# A helical minibinder on a PAS domain

The starting design is a 94-residue minibinder with an acidic leading loop and four helices, set against a PAS domain-containing protein from Sporomusaceae.

Target sequence: MIDSKIIDSFHLMWGNFPEPVCLINKNREILAVNQASRKIGREPGVRCIDFGTPEQHKNCLANKALASQKTTYSKSQAGDKEIIGYWVTVPGHPDIYVHFGIGVTIDYNQPCEGC

Starting binder sequence: GDEDDEDDEEEDEEELGLSDSYAERLLSPNMMDAFRKQGRLGRKLQAEGKPEDKEAIAMVKATFRVLRRIARRAKKTGPPEYREKFKELLRILN

A model of the two together, with the target as the first chain:
């Protein structure tokens, strides 16, 4: 079975990627997260967080990607913000995918006052 | 290559246009540098040919294929001022 090697590969390629990236299985369990994901509170061992309505979860492009073994993507809106999400299949590993979106990180022109 | 775009044409997405804000995020120096690093590492691993690196190579190839499709479309249909940056992105993703 696949386990530590795919997780090591994920960290090698995605660890320092600027946007949040997660490695997820067909049961929506998060197997690994990159550094950007940890900064927004995502952790391995929990299920994928729903960003939309239950209807969006039911029609989730992750299910379509896994069934077809082709990467899916779609545009969605969060208020005024445009987000494109990607569900990238991994050849040889039909039960896992990489999930990320562009448009979910902190605005580069907006200072972090957070504290 | 120009032979790879036939598979990209089967999508009938309602609208996958990129806003200027999204294009600026994709083409930002941080994102472009991240793609350069992934591409360099993927090519190094492929040249080394070790079986344990197959998954890392596959992740990058699958991701770059999708991003090339989006970048080609954005270069074709987007604002002209981003055209040169999308050309550079396509070089990186190649």
């Amino acid at each position: 079975m696949i386990d530590s090697k795919i997780i090591d590969s994920f960290h090698l390629m995605w660890g320092n990627f600027p946007e949040p990236v997660c490695l997820i299985n067909k049961n929506r369990e998060i197997l690994a997260v990159n550094q950007a994901s940890r900064k927004i509170g995502r952790e391995p061992g929990v299920r994928c967080i729903d960003f939309g309505t239950p209807e969006q979860h039911k029609n989730c492009l992750a299910n379509k990607a896994l069934a077809s073994q082709k990467t899916t993507y779609s545009k969605s809106q969060a208020g005024d913000k445009e987000i494109i999400g990607y569900w990238v299949t991994v050849p040889g590993h039909p039960d896992i995918y990489v999930h990320f979106g562009i448009g979910v990180t902190i605005d580069y022109n907006q200072p972090c006052e957070g504290c | 290559g120009d032979e790879d775009d036939e598979d990209d044409e089967e999508e009938d997405e309602e609208e996958l246009g990129l806003s200027d804000s999204y294009a600026e995020r994709l083409l930002s120096p941080n994102m472009m540098d991240a793609f350069r690093k992934q591409g360099r590492l993927g090519r190094k691993l492929q040249a080394e040919g070790k079986p344990e690196d197959k998954e890392a190579i596959a992740m990058v190839k699958a991701t770059f294929r999708v991003l090339r499709r989006i970048a080609r479309r954005a270069k074709k249909t987007g604002p002209p001022e981003y055209r040169e940056k999308f050309k550079e992105l396509l070089r990186i993703l190649n």

All structures and binding outcomes here come from a computer model's assessment of predicted interfaces, and none is measured.

The binder's third helix lies across the target's sheet, with Met59 among target Ile6, Phe10, Val90 and Val98, and with Val66, Leu67 and Ile70 around target Tyr86. Its second helix covers target Met13, Phe17 and Pro18. From its first helix, Tyr22 rests on target Ile84 and Ile102 and hydrogen-bonds to Tyr86.

## The third helix, from His93 to Tyr86 of the target

Once E15S/Q38H/L67A is introduced, the design becomes a weaker predicted binder. Binder His38 keeps the glutamine's hydrogen bond to the target's Met13 backbone and adds packing, while position 15 had little contact to lose. Ala67, however, no longer reaches target Tyr86. That gap is a plausible cause, though the changes are not separated. The starting design remains the running best.

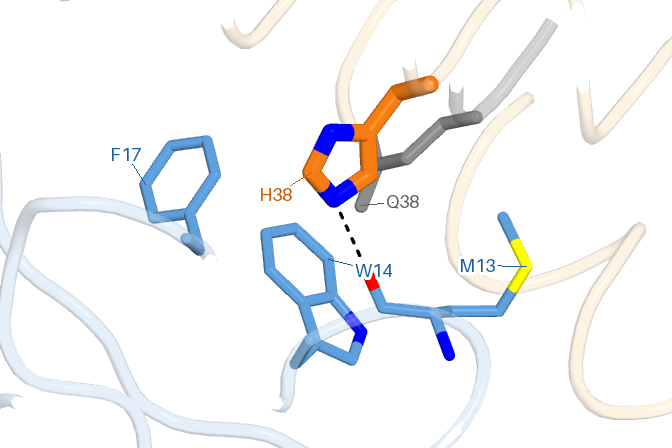
Q38H beside target Met13, Trp14 and Phe17, with the old side chain gray, the new one orange and target residues blue. These views use one predicted model apiece and draw its polar contacts as dashes; a bond that most other predictions lack is treated as absent in the text.

After E55D, the binder is predicted to hold the target more tightly than the running best does. Like the glutamate, Asp55 lies against target Ile6 and His93 and hydrogen-bonds to the histidine. A shorter side chain may give up less freedom in making that bond, but the contacts themselves do not explain the gain. E55D is carried forward.

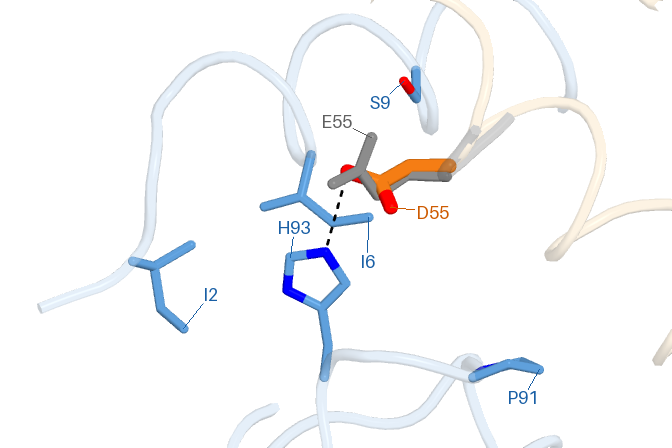
E55D near target Ile6, Pro91 and His93.

The next change is V60L/I70H, and the modelled hold is neither tighter nor looser. Binder Leu60 meets target Met13 as valine did. His70 retains contact with target Tyr73 and Tyr86 and adds a hydrogen bond to the latter, while a backbone bond from binder Gly17 to target Lys75 disappears. Gain and loss may cancel, and the pair is set aside.

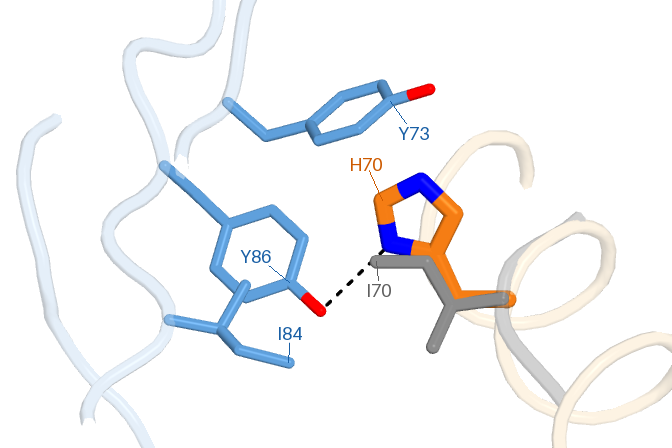
I70H beside target Tyr73, Ile84 and Tyr86.

Predicted binding after D4L/E11D/L67F is reduced. Neither loop position has a lasting target contact before or after, which directs suspicion to binder position 67. The phenylalanine leaves target Tyr86 for Phe100 and Ile102, and binder Val66 loses target Tyr73. A rigid ring may fit poorly here, despite being hydrophobic like leucine.

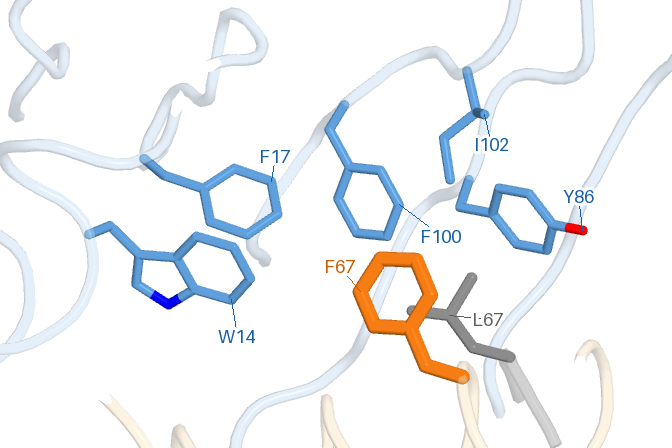
L67F among target Tyr86, Phe100 and Ile102.

## The leading loop and first helix

Introducing E14W/Y22F/V60L gives a weaker binder in the model. Binder Trp14 finds target Ile84, and Leu60 stays on target Met13. Phe22, lacking the tyrosine hydroxyl, cannot hydrogen-bond to target Tyr86 and also loses Ile84. The binder loop's backbone bonds to target Lys75 and Glu82 go too, so the lost polar contacts may outweigh the new packing.

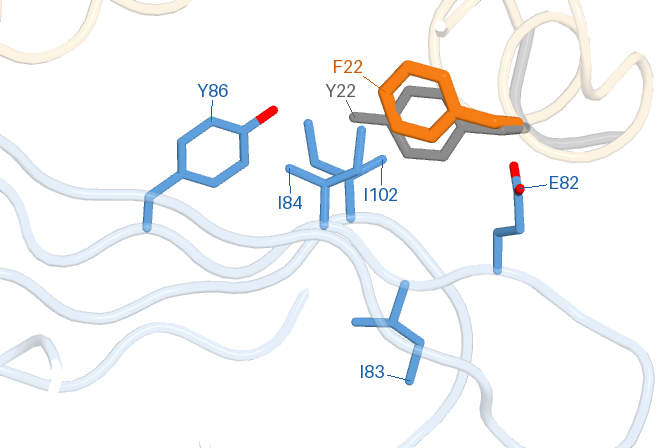
Y22F near target Ile84, Tyr86 and Ile102.

After R25L, the binder is expected to hold on about as tightly as the running best. Leucine preserves the contact with target Gly103 and also reaches Tyr108. The arginine's charge appears dispensable in this setting, but replacing it brings no advantage, and Arg25 stays.

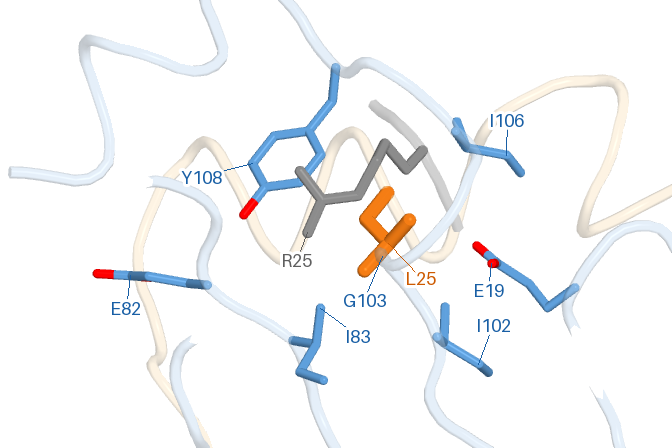
R25L with target Glu19, Gly103 and Tyr108.

With E14D/G17P, the computed hold is essentially unchanged. Binder position 14 has no stable partner in either form. Proline, which has no backbone NH and restricts the loop's shape, gives up Gly17's bond to target Lys75 and only grazes Lys75 and Glu82. That bond seems expendable, though neither change is adopted from this trial.

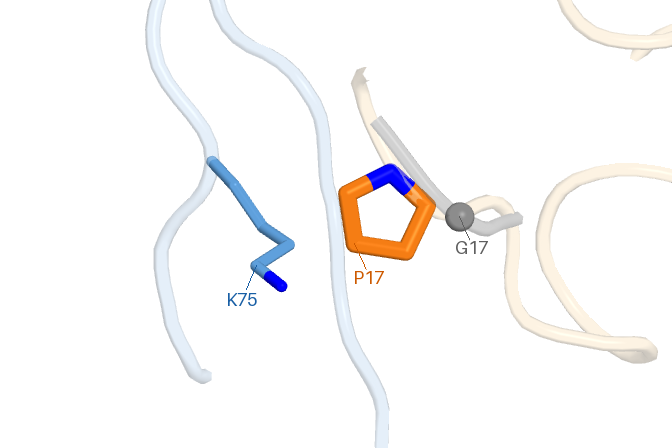
G17P beside target Lys75.

## Around the target's Phe17 and Ile102

Modelled binding after M31L/I70H is about the same. Binder Leu31 still covers target Phe17, Pro18 and Ile102 but loses Glu19, and binder Asn30 slips off target Pro18. His70 again hydrogen-bonds to target Tyr86. Leucine seems an adequate substitute on this largely nonpolar patch, and the running best stands.

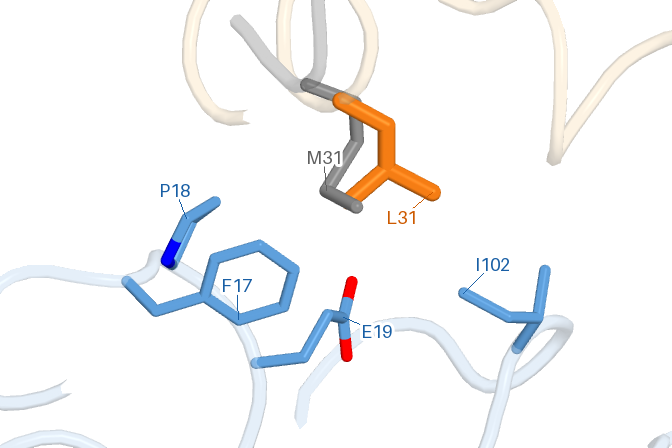
M31L among target Phe17, Pro18, Glu19 and Ile102.

Once L16I/L26Q is introduced, the binder is predicted to be neither tighter nor weaker. Binder position 16 trades target Lys75 for Tyr73, while Gln26 touches target Ile102 as leucine did. The glutamine's methylene groups may supply enough nonpolar surface there. Neither change is kept.

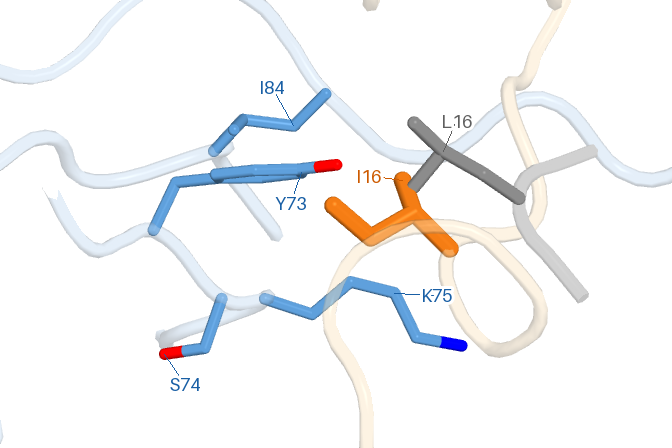
L16I near target Tyr73, Lys75 and Ile84.

After A34R/L41F/T63S, the modelled binder holds on more loosely than the running best. Binder Arg34 leaves target Phe17 and Pro18 for Asn16, and Phe41 keeps target Leu12 but loses Met13. Ser63 hydrogen-bonds to target Trp14 and exchanges Phe100 for Met13. The whole binder shifts, breaking its loop's bonds to target Lys75 and Glu82. The two bulkier residues may displace the second helix, although no single change can be blamed.

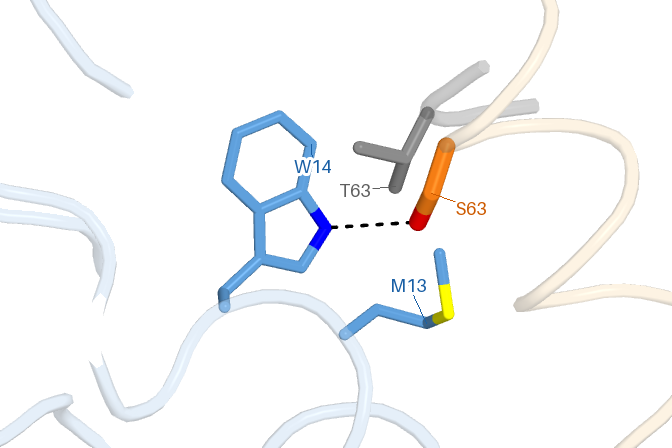
T63S beside target Met13 and Trp14, with the old binder laid onto the new pose.

The change E15Q/R25I/F35P leaves the predicted hold far looser. Binder Gln15 makes no lasting contact, Ile25 moves from target Gly103 to Tyr108, and Pro35 loses the aromatic contact with target Phe17. Binder Tyr22 also loses its bond to target Tyr86. Proline is the likeliest culprit, since it removes a packing ring and can disrupt the second helix.

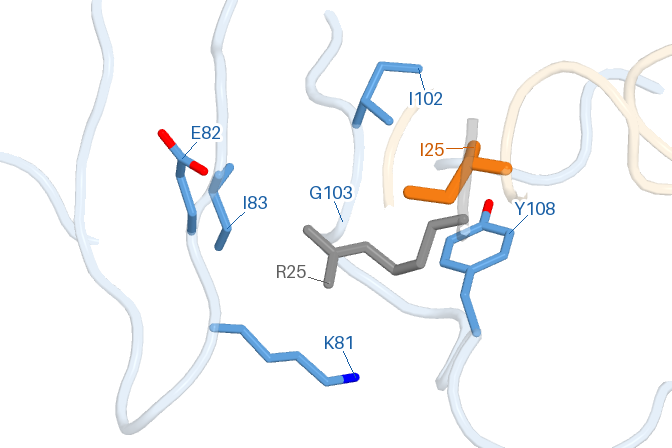
R25I near target Ile102, Gly103 and Tyr108.

## Along the target's sheet

Computed binding after D8V/D55S/L67M is about level with the running best, which is retained. Binder Val8 picks up target Tyr73. Ser55 gives up packing but preserves the hydrogen bond to target His93, and flexible Met67 reaches target Ile102 without leaving Tyr86. Both helix positions may thus keep the interaction that matters most.

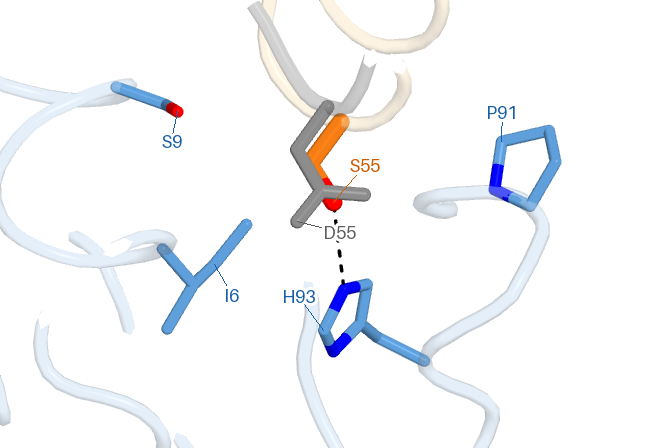
D55S with target Ile6, Ser9 and His93.

Once L67Y is introduced alone, the design becomes a weaker predicted binder. Like phenylalanine, tyrosine abandons target Tyr86, here for Phe17, Phe100 and Ile102. The binder loop also loses its bonds to target Lys75 and Glu82. A ring at this position apparently gains neighbours at the expense of the wider fit.

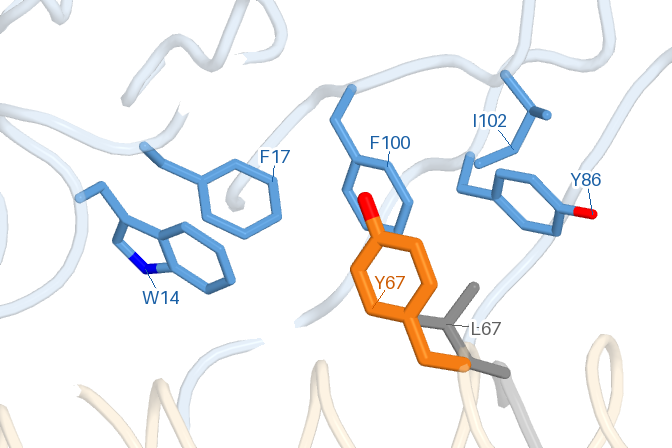
L67Y among target Phe17, Tyr86, Phe100 and Ile102.

After N30G/L45E/D55I, the binder is expected to hold on far more loosely than the running best. Ile55 still lies against target Ile6 and His93, but its side chain cannot hydrogen-bond. Binder Gly30 scarcely reaches target Pro18, Glu45 brings a charge against target Leu12, and Tyr22 loses its bond to target Tyr86. Missing bonds, a more flexible helix and a poorly placed charge could all contribute.

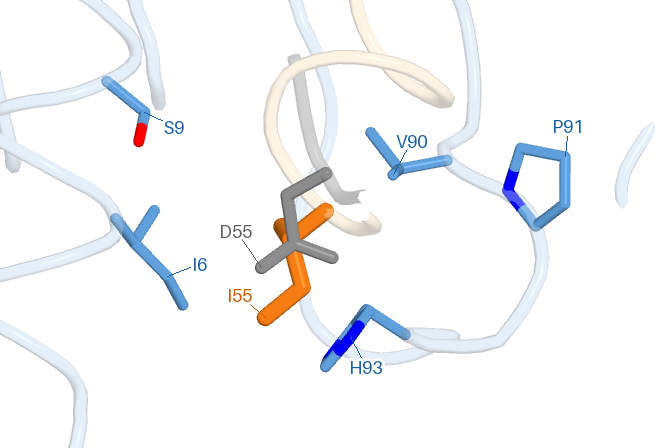
D55I beside target Ile6, Pro91 and His93.

With G17P/T63A/I70H, the predicted hold is tighter. Binder Pro17 again forfeits the bond to target Lys75, and His70 adds one to target Tyr86. Ala63 stays on target Trp14 while exchanging Phe100 for Val88, and binder Arg25 gains a salt bridge to target Glu19. G17P and I70H each appeared in neutral trials, so the small, helix-favoring alanine may be the difference, but the changes could also act together. All three are carried forward.

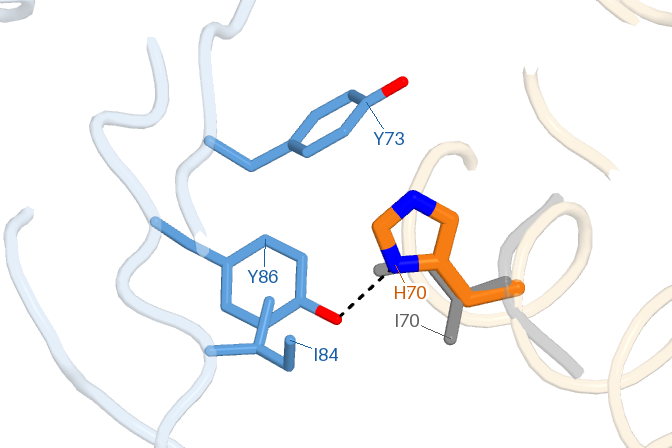
I70H with target Tyr73, Ile84 and Tyr86.

## The edge near the target's Tyr73 and Ile84

Predicted binding after E14D/L93M is improved. In the running best, binder Glu14 now touches and hydrogen-bonds to target Tyr73, and aspartate keeps only the packing. Position 93, in the binder's fourth helix, has no persistent target contact with either side chain. The contacts do not account for the gain. Both changes are kept.

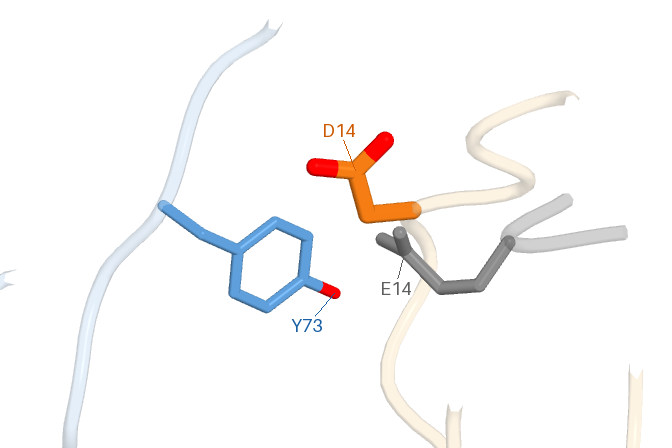
E14D beside target Tyr73.

Introducing L16M/K37S makes the modelled binder neither tighter nor weaker. Binder Met16 covers target Tyr73, Lys75 and Ile84 just as leucine does, and position 37 remains without a regular partner. The patch seems to accept either hydrophobic chain, and the running best is unchanged.

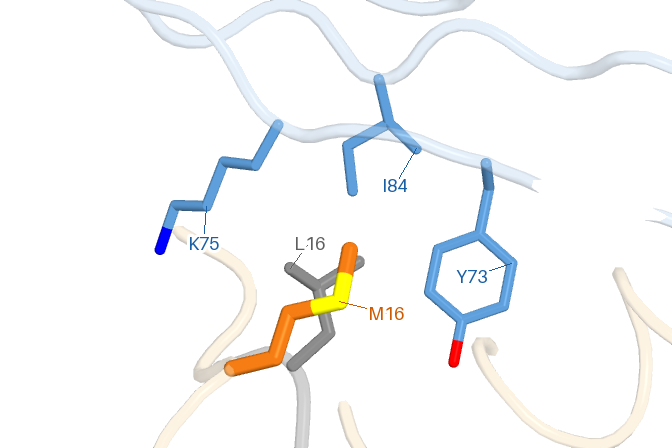
L16M against target Tyr73, Lys75 and Ile84.

After Y22V/R25N/A34M, the binder is predicted to hold on more loosely than the running best. Val22 touches target Glu82 and Ile84 but loses Ile102 and the bond to Tyr86. Asn25 replaces the salt bridge with hydrogen bonds to target Glu19 and the Gly103 backbone, while Met34 keeps alanine's partners and adds target Asn16. Losing the tyrosine is a plausible cause, consistent with the trial containing Y22F, though neither trial isolates it.

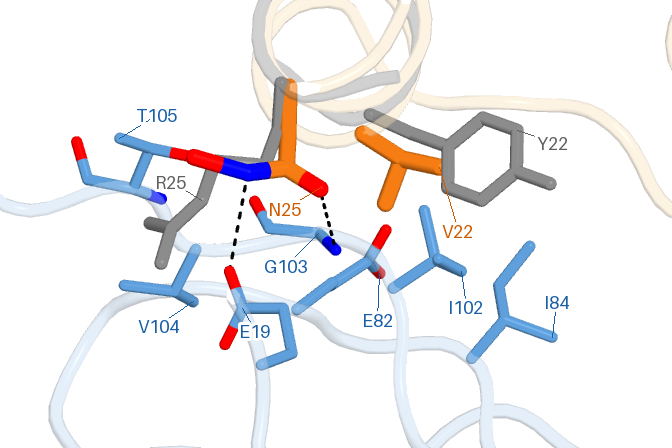
R25N and Y22V near target Glu19, Glu82, Ile84, Ile102 and Gly103.

The change D12A/L16I/P17N leaves the computed hold about where it was. Binder Ala12 loses a glancing contact with target Lys70, and Ile16 keeps target Tyr73 and Ile84 but releases Lys75. Asn17 restores the backbone bond to that lysine with no net benefit, so the set is not adopted.

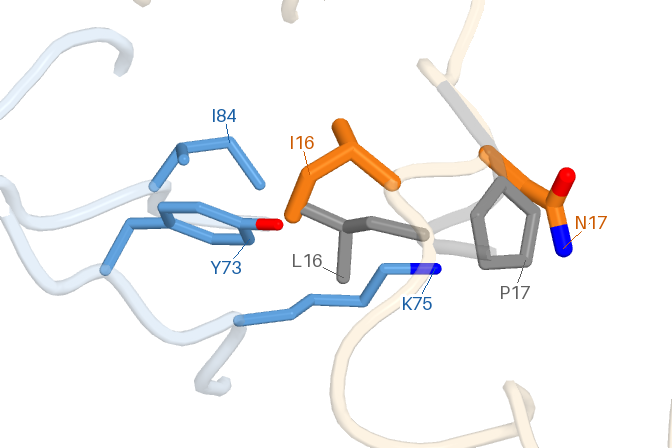
L16I and P17N beside target Tyr73, Lys75 and Ile84.

## The interface as a whole

The best design carries E14D/G17P/E55D/T63A/I70H/L93M. It is predicted to bind far better than the starting design, and its interface is modelled with confidence.

Final binder sequence: GDEDDEDDEEEDEDELPLSDSYAERLLSPNMMDAFRKQGRLGRKLQAEGKPEDKDAIAMVKAAFRVLRRHARRAKKTGPPEYREKFKELLRIMN

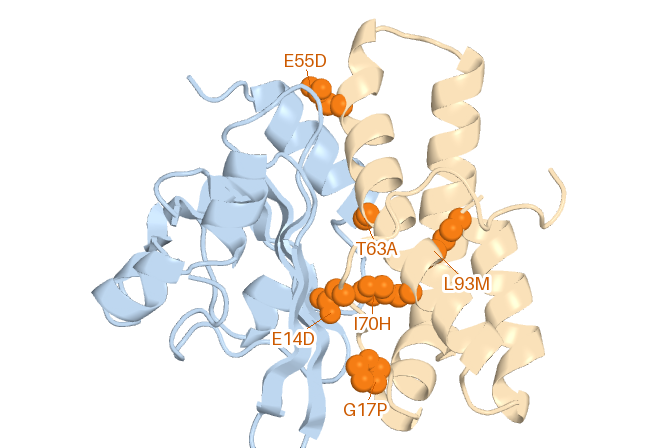
The final complex, with the target pale blue, the binder pale orange and side chains that differ from the start as orange spheres.

The predictions favor a binder that surrounds target Tyr86. This means tyrosine at binder position 22, whose hydrogen bond is lost only in trials with weaker predicted binding, and leucine, or perhaps methionine, at 67. Histidine at 70 adds another bond, though it accompanies a gain only alongside Pro17 and Ala63. At 55, the preference is for a short hydrogen-bonding partner for target His93, with aspartate best supported. Asp14 and Met93 help as a pair, for unclear reasons.

Nonpolar packing supplies much of the rest: binder Met31, Ala34 and Phe35 on target Phe17, and the unvaried Met59 between the target's helix and sheet. The binder's loop is more forgiving, accepting several hydrophobic residues at 16 and differing backbones at 17.

The clearest thing to avoid is an aromatic ring at binder position 67. Combined changes also argue, less directly, against alanine at 67, replacing Tyr22, proline at 35, a nonpolar residue at 55 and added bulk at 34 and 41.